# Side-chain substitutions in a minibinder against a SnoaL-like domain-containing protein

Target, a SnoaL-like domain-containing protein: MTQHLTIAQTYLAAWNEEDNERRRHLVGQAWAENTRYVDPLMQGEGQQGIAAMIEAARQKFPGYRFVLAGTPDGHGNFTRFSWRLISPDGDDVAGGTDVVSLNTEGRIDNVVGFLDGAVS

Starting minibinder, 94 residues: PEPLTPAQAARRIRAIQQDIPTNPALLEIIGKRLLRNVAERIEASGGAMTREEIAAALRRVARTLRELRETFPRNTIQDIRDLADDVLGLRPPQ

The site on the target combined nonpolar and charged surfaces. Loop residues Leu41, Phe61 and Tyr64 and strand residues Val93, Ala94 and Leu115 offered hydrophobic packing, as did the small loop residues Gly117 and Ala118. The loops also carried the acidic Asp89, Asp91, Asp92 and Asp116, while a strand contributed Arg84 and a helix contributed Gln59 and Lys60. The binder addressed this site with its first and second helices.

All structures and effects on binding described here were predicted by computation, and none was measured. Each candidate carried one mutation in the binder and was compared with the reference, the best design up to that point.

## 1. R33H

R33H, in the first helix, greatly reduced predicted binding. The binder's Arg33 had formed salt bridges with target Asp92 and Asp116 and packed against Asp92, Val93 and Ala94, despite the like charge of target Arg84 nearby. The histidine variant could not be placed reliably. Shorter and mostly neutral, histidine probably could not sustain the two bridges.

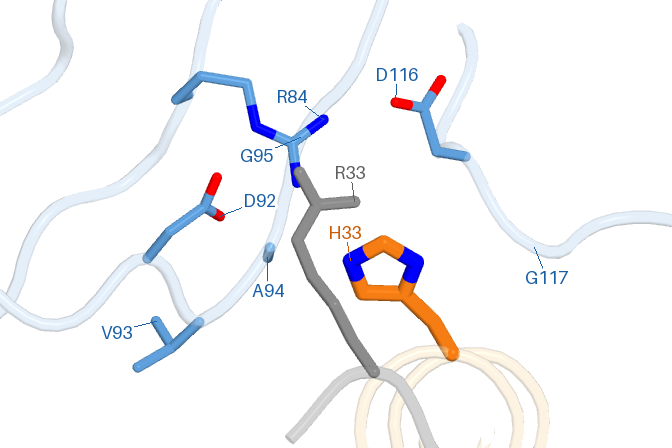
R33H, with the old side chain in gray, the new one in orange, and target residues including Arg84, Asp92 and Asp116 in blue. Throughout, dashed lines are the polar contacts of just the one model drawn; only those that persist from model to model count as bonds in the text.

## 2. L34K

The L34K candidate was far inferior by the score. Binder Leu34, on the first helix, had rested against target Val93, and with lysine there was no dependable model of the complex. A likely cause was the cost of bringing a charged group, which favors water, against a nonpolar side chain.

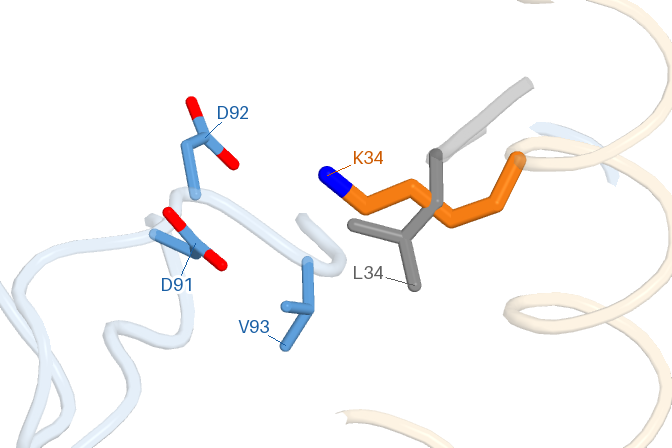
L34K beside target Asp91, Asp92 and Val93.

## 3. R33N

With R33N, predicted affinity decreased sharply. No trustworthy binding arrangement emerged, so the new contacts were unknown. Asparagine can form hydrogen bonds, but it lacks the charge and reach that presumably allowed arginine to engage target Asp92 and Asp116 together.

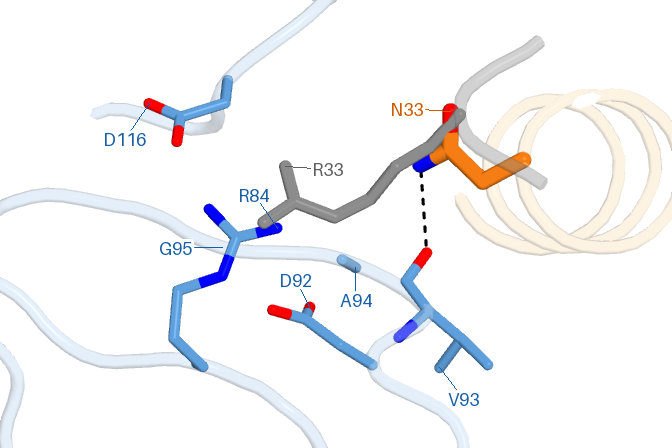
R33N with target Arg84, Asp92, Val93 and Asp116.

## 4. R33L

R33L underperformed severely in silico, and the binder's position on the target became uncertain. Leucine could in principle imitate the hydrocarbon portion of arginine against target Val93 and Ala94, but it offers nothing to a carboxylate. The result suggested that nonpolar packing alone was insufficient here.

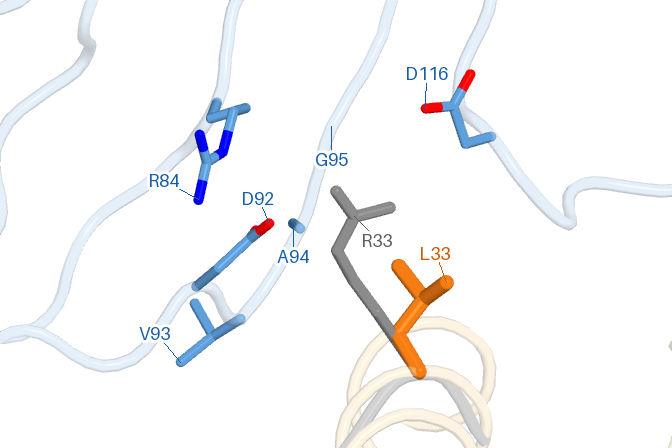
The R33L variant laid onto the earlier design's pose, near target Asp92, Val93, Ala94 and Asp116.

## 5. I29N

Predicted binding was reduced by I29N. Binder Ile29, in the first helix, had packed against target Gly117 and Ala118, whereas asparagine only grazed these residues and Asp116. The binder shifted, and its Arg33 lost both the salt bridge to target Asp92 and the packing against Ala94. New contacts from binder Leu34, Arg36 and Arg60 to target Asp91, Val119 and Asp89, respectively, apparently did not compensate.

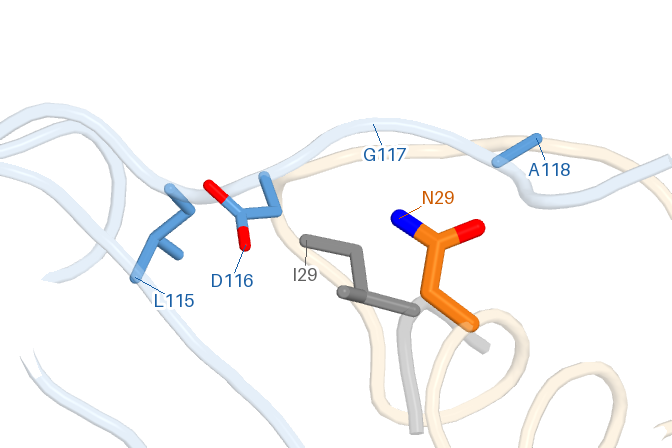
I29N alongside target Leu115, Asp116, Gly117 and Ala118.

## 6. I29K

I29K caused a large decrease in predicted affinity and left the complex poorly defined. Although target Asp116 lay nearby, the original isoleucine's partners had been Gly117 and Ala118. A flexible, charged lysine was probably a poor cover for these small, uncharged residues.

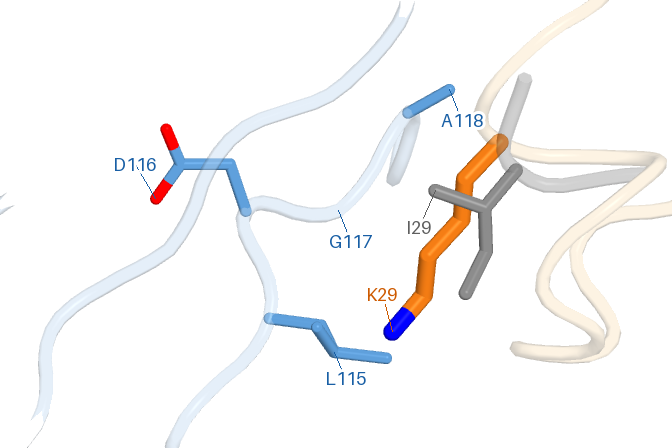
I29K and the target segment from Leu115 to Ala118.

## 7. I29Q

By the score, I29Q was markedly inferior to the reference. The packing of isoleucine against target Gly117 and Ala118 gave way to an interface that could not be modelled reliably. Glutamine reaches farther than asparagine, yet the added length was no remedy, which suggested that a polar amide was unsuitable here.

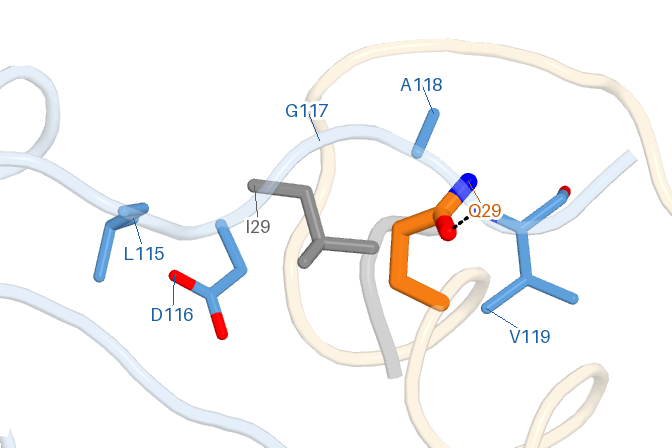
I29Q and the target segment from Leu115 to Val119.

## 8. I29A

The I29A candidate underperformed by a wide margin in silico, with no well-supported placement on the target. Alanine is nonpolar but has three fewer carbons than isoleucine. Taken together, the mutations at this position implied that covering target Gly117 and Ala118 required both bulk and hydrophobicity.

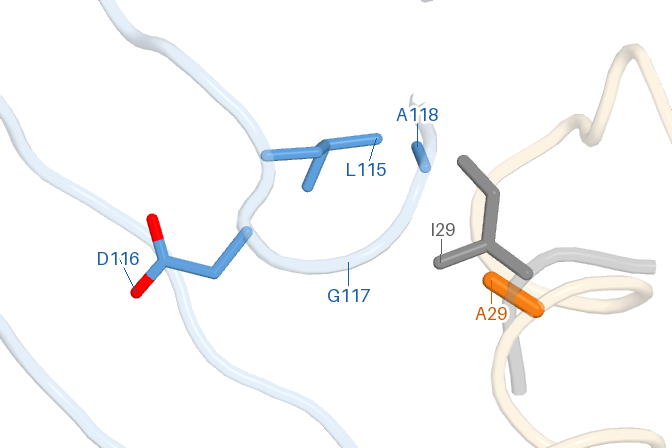
I29A near target Leu115, Asp116, Gly117 and Ala118.

## 9. R33K

Predicted affinity decreased with R33K, though less than with the earlier replacements of this arginine. The bound arrangement was again uncertain. Retaining the positive charge may have softened the loss, while lysine's single amino group may have been unable to span target Asp92 and Asp116 as the broad guanidinium group had. The starting design remained the reference.

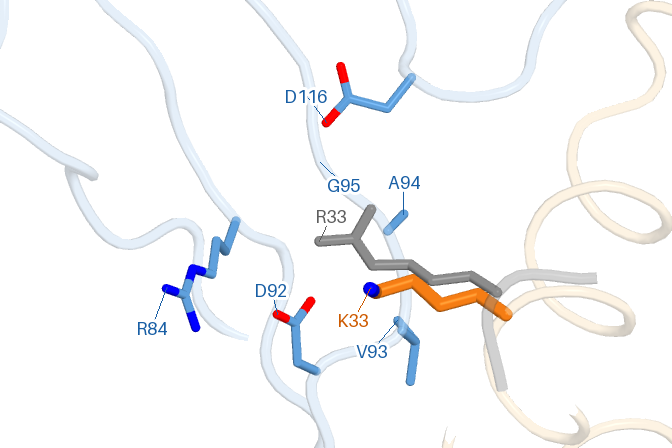
R33K among target Arg84, Asp92, Ala94 and Asp116.

## 10. P24W

P24W left predicted binding essentially unchanged and was not retained. Neither proline nor tryptophan at this first-helix position made a persistent contact with the target. Elsewhere, binder Asn23 gained a hydrogen bond to target Lys60 and binder Thr71 met target Pro62, while binder Leu26 lost its packing against target Phe61. These changes may have offset one another.

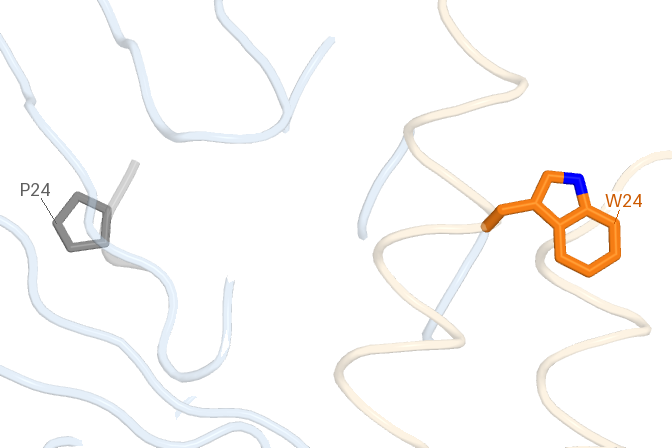
P24W, with the old binder laid onto the new pose and no target residue close enough to draw.

## 11. P24I

P24I strongly outperformed the starting design in silico and became the reference. Like proline, isoleucine had no lasting contact with the target, and the gains appeared at neighboring positions. Binder Asp19 formed a salt bridge with target Lys60, binder Asn23 hydrogen-bonded to the same lysine, and binder Thr22 packed against target Leu41.

Proline restricts the backbone and lacks an amide hydrogen, so replacing it may have let this segment settle against the target. Tryptophan had also removed the proline, however, without a net benefit. The identity of the new side chain therefore seemed to matter, in a way the contacts did not fully explain.

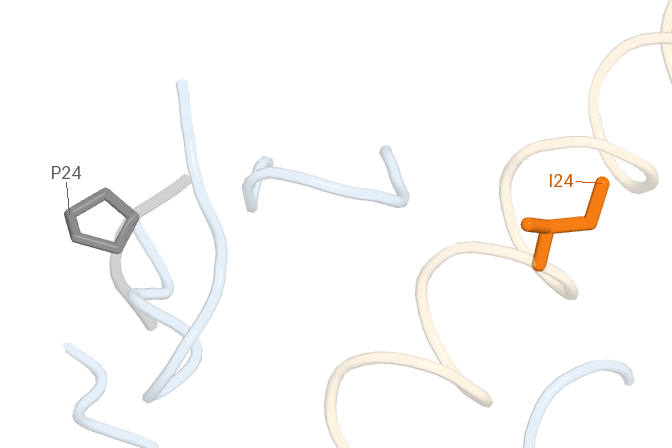
P24I, with the old binder superimposed on the new pose and no target residue near enough to show.

## 12. R33N

Introduced into the reference carrying Ile24, R33N reduced predicted binding substantially. This time the contacts could be read: asparagine hydrogen-bonded to the backbone of target Asp92 and Val93 and packed against Val93, but both salt bridges were gone. Binder Leu26, Ile29 and Asn75 also lost contacts with target Lys60, Leu115 and Gln59, respectively, although binder Leu68 gained one with target Tyr64. Backbone hydrogen bonds appeared to be a poor exchange for the charge pairs.

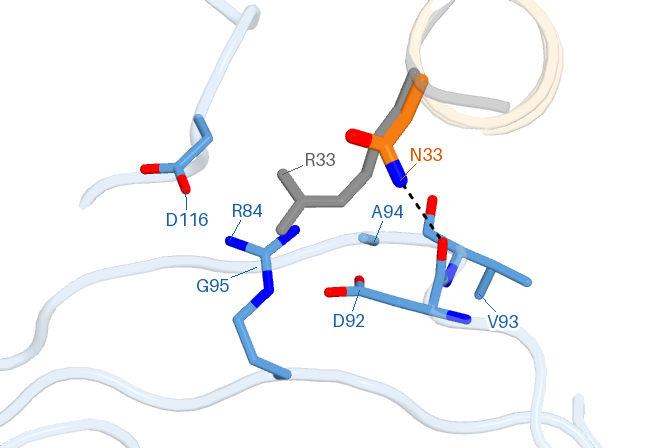
R33N shown with target Asp92, Val93, Ala94 and Asp116.

## 13. A25L

A25L, in the first helix, proved far inferior by the score. Alanine had only brushed target Leu41, and leucine packed against it. Binder Leu68 gained packing with target Tyr64, and binder Thr71 gained packing and a backbone hydrogen bond with target Lys60. Meanwhile, binder Leu26 lost target Lys60, and binder Asn75 lost its hydrogen bond to target Gln59. The extra bulk may have pushed the helices into a less favorable fit despite the added contacts.

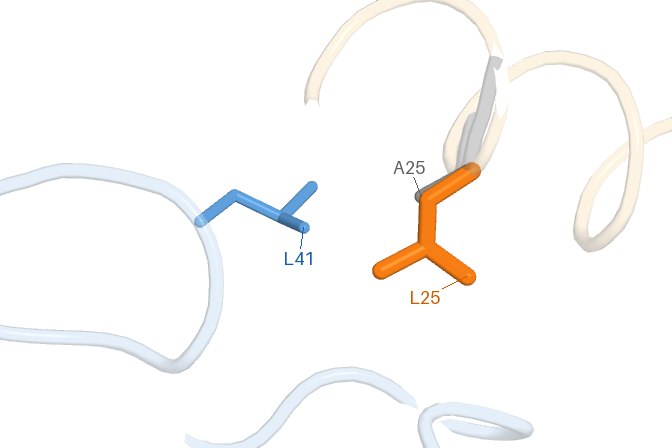
A25L next to target Leu41.

## 14. N75L

Predicted affinity increased with N75L, and this candidate, carrying both Ile24 and Leu75, became the reference. On the binder's second helix, Asn75 had hydrogen-bonded to the backbone of target Gln59. Leucine instead packed against Gln59 and Lys60, while binder Leu26 lost its contact with that lysine. Both target residues have methylene groups beneath their polar ends, and covering these may have been worth more than a hydrogen bond for which water could compete.

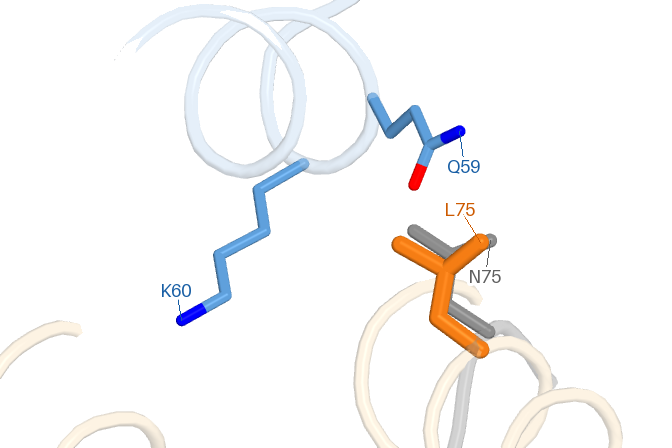
N75L beside target Gln59 and Lys60.

## 15. T22I

The T22I candidate was about level with the reference by the score and was not carried forward. Binder Thr22, in the first helix, had both packed against target Leu41 and hydrogen-bonded to its backbone. Isoleucine kept only the packing, and its larger nonpolar surface may have made up for the missing hydroxyl group.

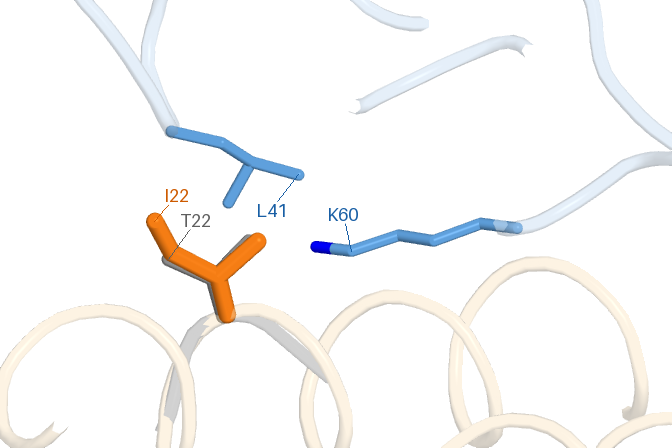
T22I with target Leu41 and Lys60.

## 16. N37Q

With N37Q, predicted binding was practically unchanged, and the reference kept Asn37. Either amide at this first-helix position hydrogen-bonded to the backbone of target Asp92, so the contact seemed to tolerate an extra methylene group. Binder Arg33 gained a hydrogen bond to the same residue's backbone, without evident benefit.

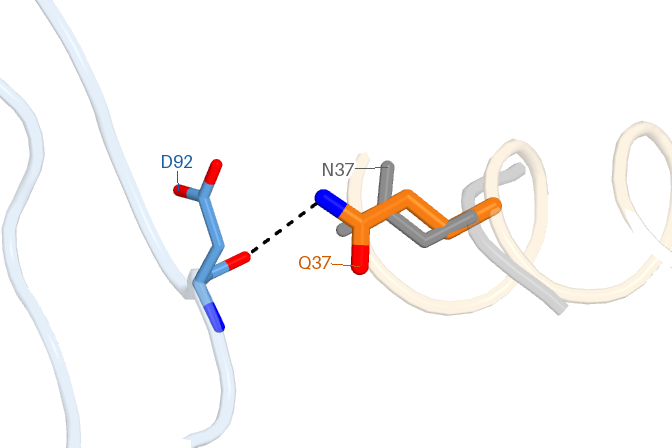
N37Q next to target Asp92.

## 17. F72Q

F72Q led to a steep decrease in predicted affinity. Binder Phe72, on the second helix, had lain against target Lys60 and Phe61, but glutamine kept only the lysine contact. Salt bridges from binder Asp19 to target Lys60 and from binder Arg63 to target Asp89 disappeared, as did the packing of binder Leu75 against target Gln59. Although binder Leu68 and Thr71 gained contacts, the aromatic ring appeared to have supported the wider interface.

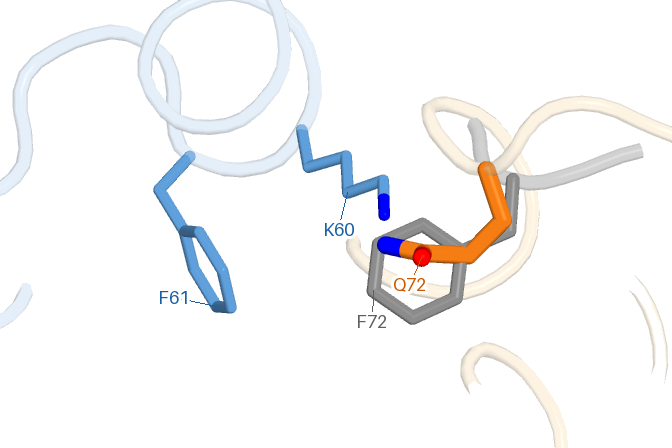
F72Q near target Lys60 and Phe61.

## 18. T71Q

In silico, T71Q greatly underperformed the reference. Binder Thr71, on the second helix, had made only glancing contact with target Gln59 and Lys60. Glutamine hydrogen-bonded to the backbone of Gln59 and packed against target Pro62. These added contacts did not account for the loss.

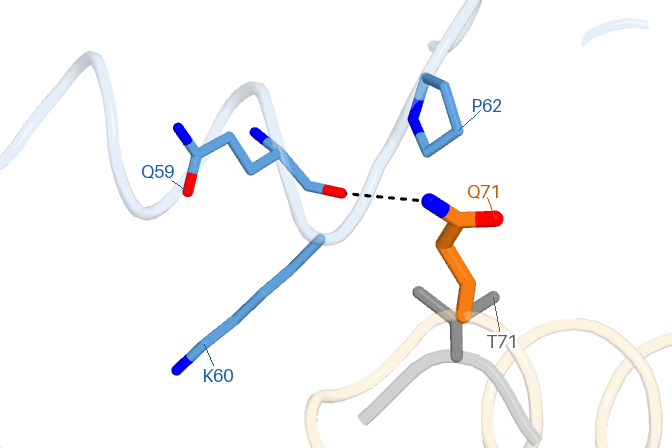
T71Q with target Gln59, Lys60 and Pro62.

## 19. I30Y

Predicted binding was much reduced by I30Y. Binder Ile30, in the first helix, had nestled against target Phe61 and Val93, and the tyrosine variant yielded no reliable complex. Its larger ring may have crowded this hydrophobic patch, or its hydroxyl group may have lacked a partner.

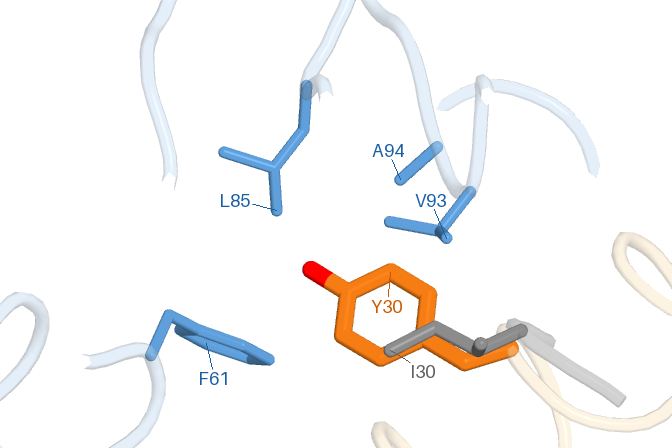
I30Y among target Phe61, Leu85, Val93 and Ala94.

## The final design and the preferences of the site

The best design combined P24I and N75L and was far superior to the starting design by the score. Its interface was predicted with confidence.

Final sequence: PEPLTPAQAARRIRAIQQDIPTNIALLEIIGKRLLRNVAERIEASGGAMTREEIAAALRRVARTLRELRETFPRLTIQDIRDLADDVLGLRPPQ

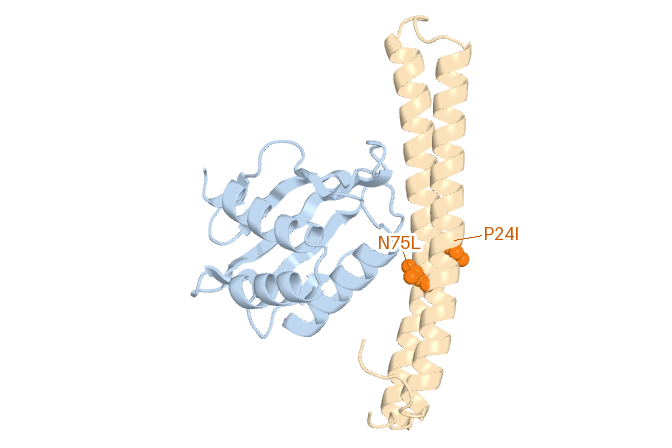
The whole final complex, with the target in pale blue, the binder in pale orange and the side chains that differ from the start as orange spheres.

The predictions favored a hydrophobic face shared between the two helices. On the first, binder Leu26 covered target Leu41 and Phe61, binder Ile29 covered target Leu115, Gly117 and Ala118, binder Ile30 met target Phe61 and Val93, and binder Leu34 also met Val93. On the second, binder Leu68 and the aromatic Phe72 packed against target Phe61, and leucine was preferred to asparagine at binder position 75, against target Gln59 and Lys60. Isoleucine was favored at binder position 24, apparently through an indirect effect.

Among polar residues, the predictions favored arginine at binder position 33, bridging target Asp92 and Asp116, over every replacement tried. Binder Arg60 and Arg63 paired with target Asp91 and Asp89, and binder Asp19 and Asn23 engaged target Lys60, although these four binder residues were not tested by mutation. Binder position 22 accepted threonine or isoleucine, and position 37 accepted either amide.

The changes to avoid in the binder, according to the predictions, were polar or charged side chains at positions 29, 34 and 72, truncation at 29, and the larger residues tried at 25, 30 and 71, even where these added contacts.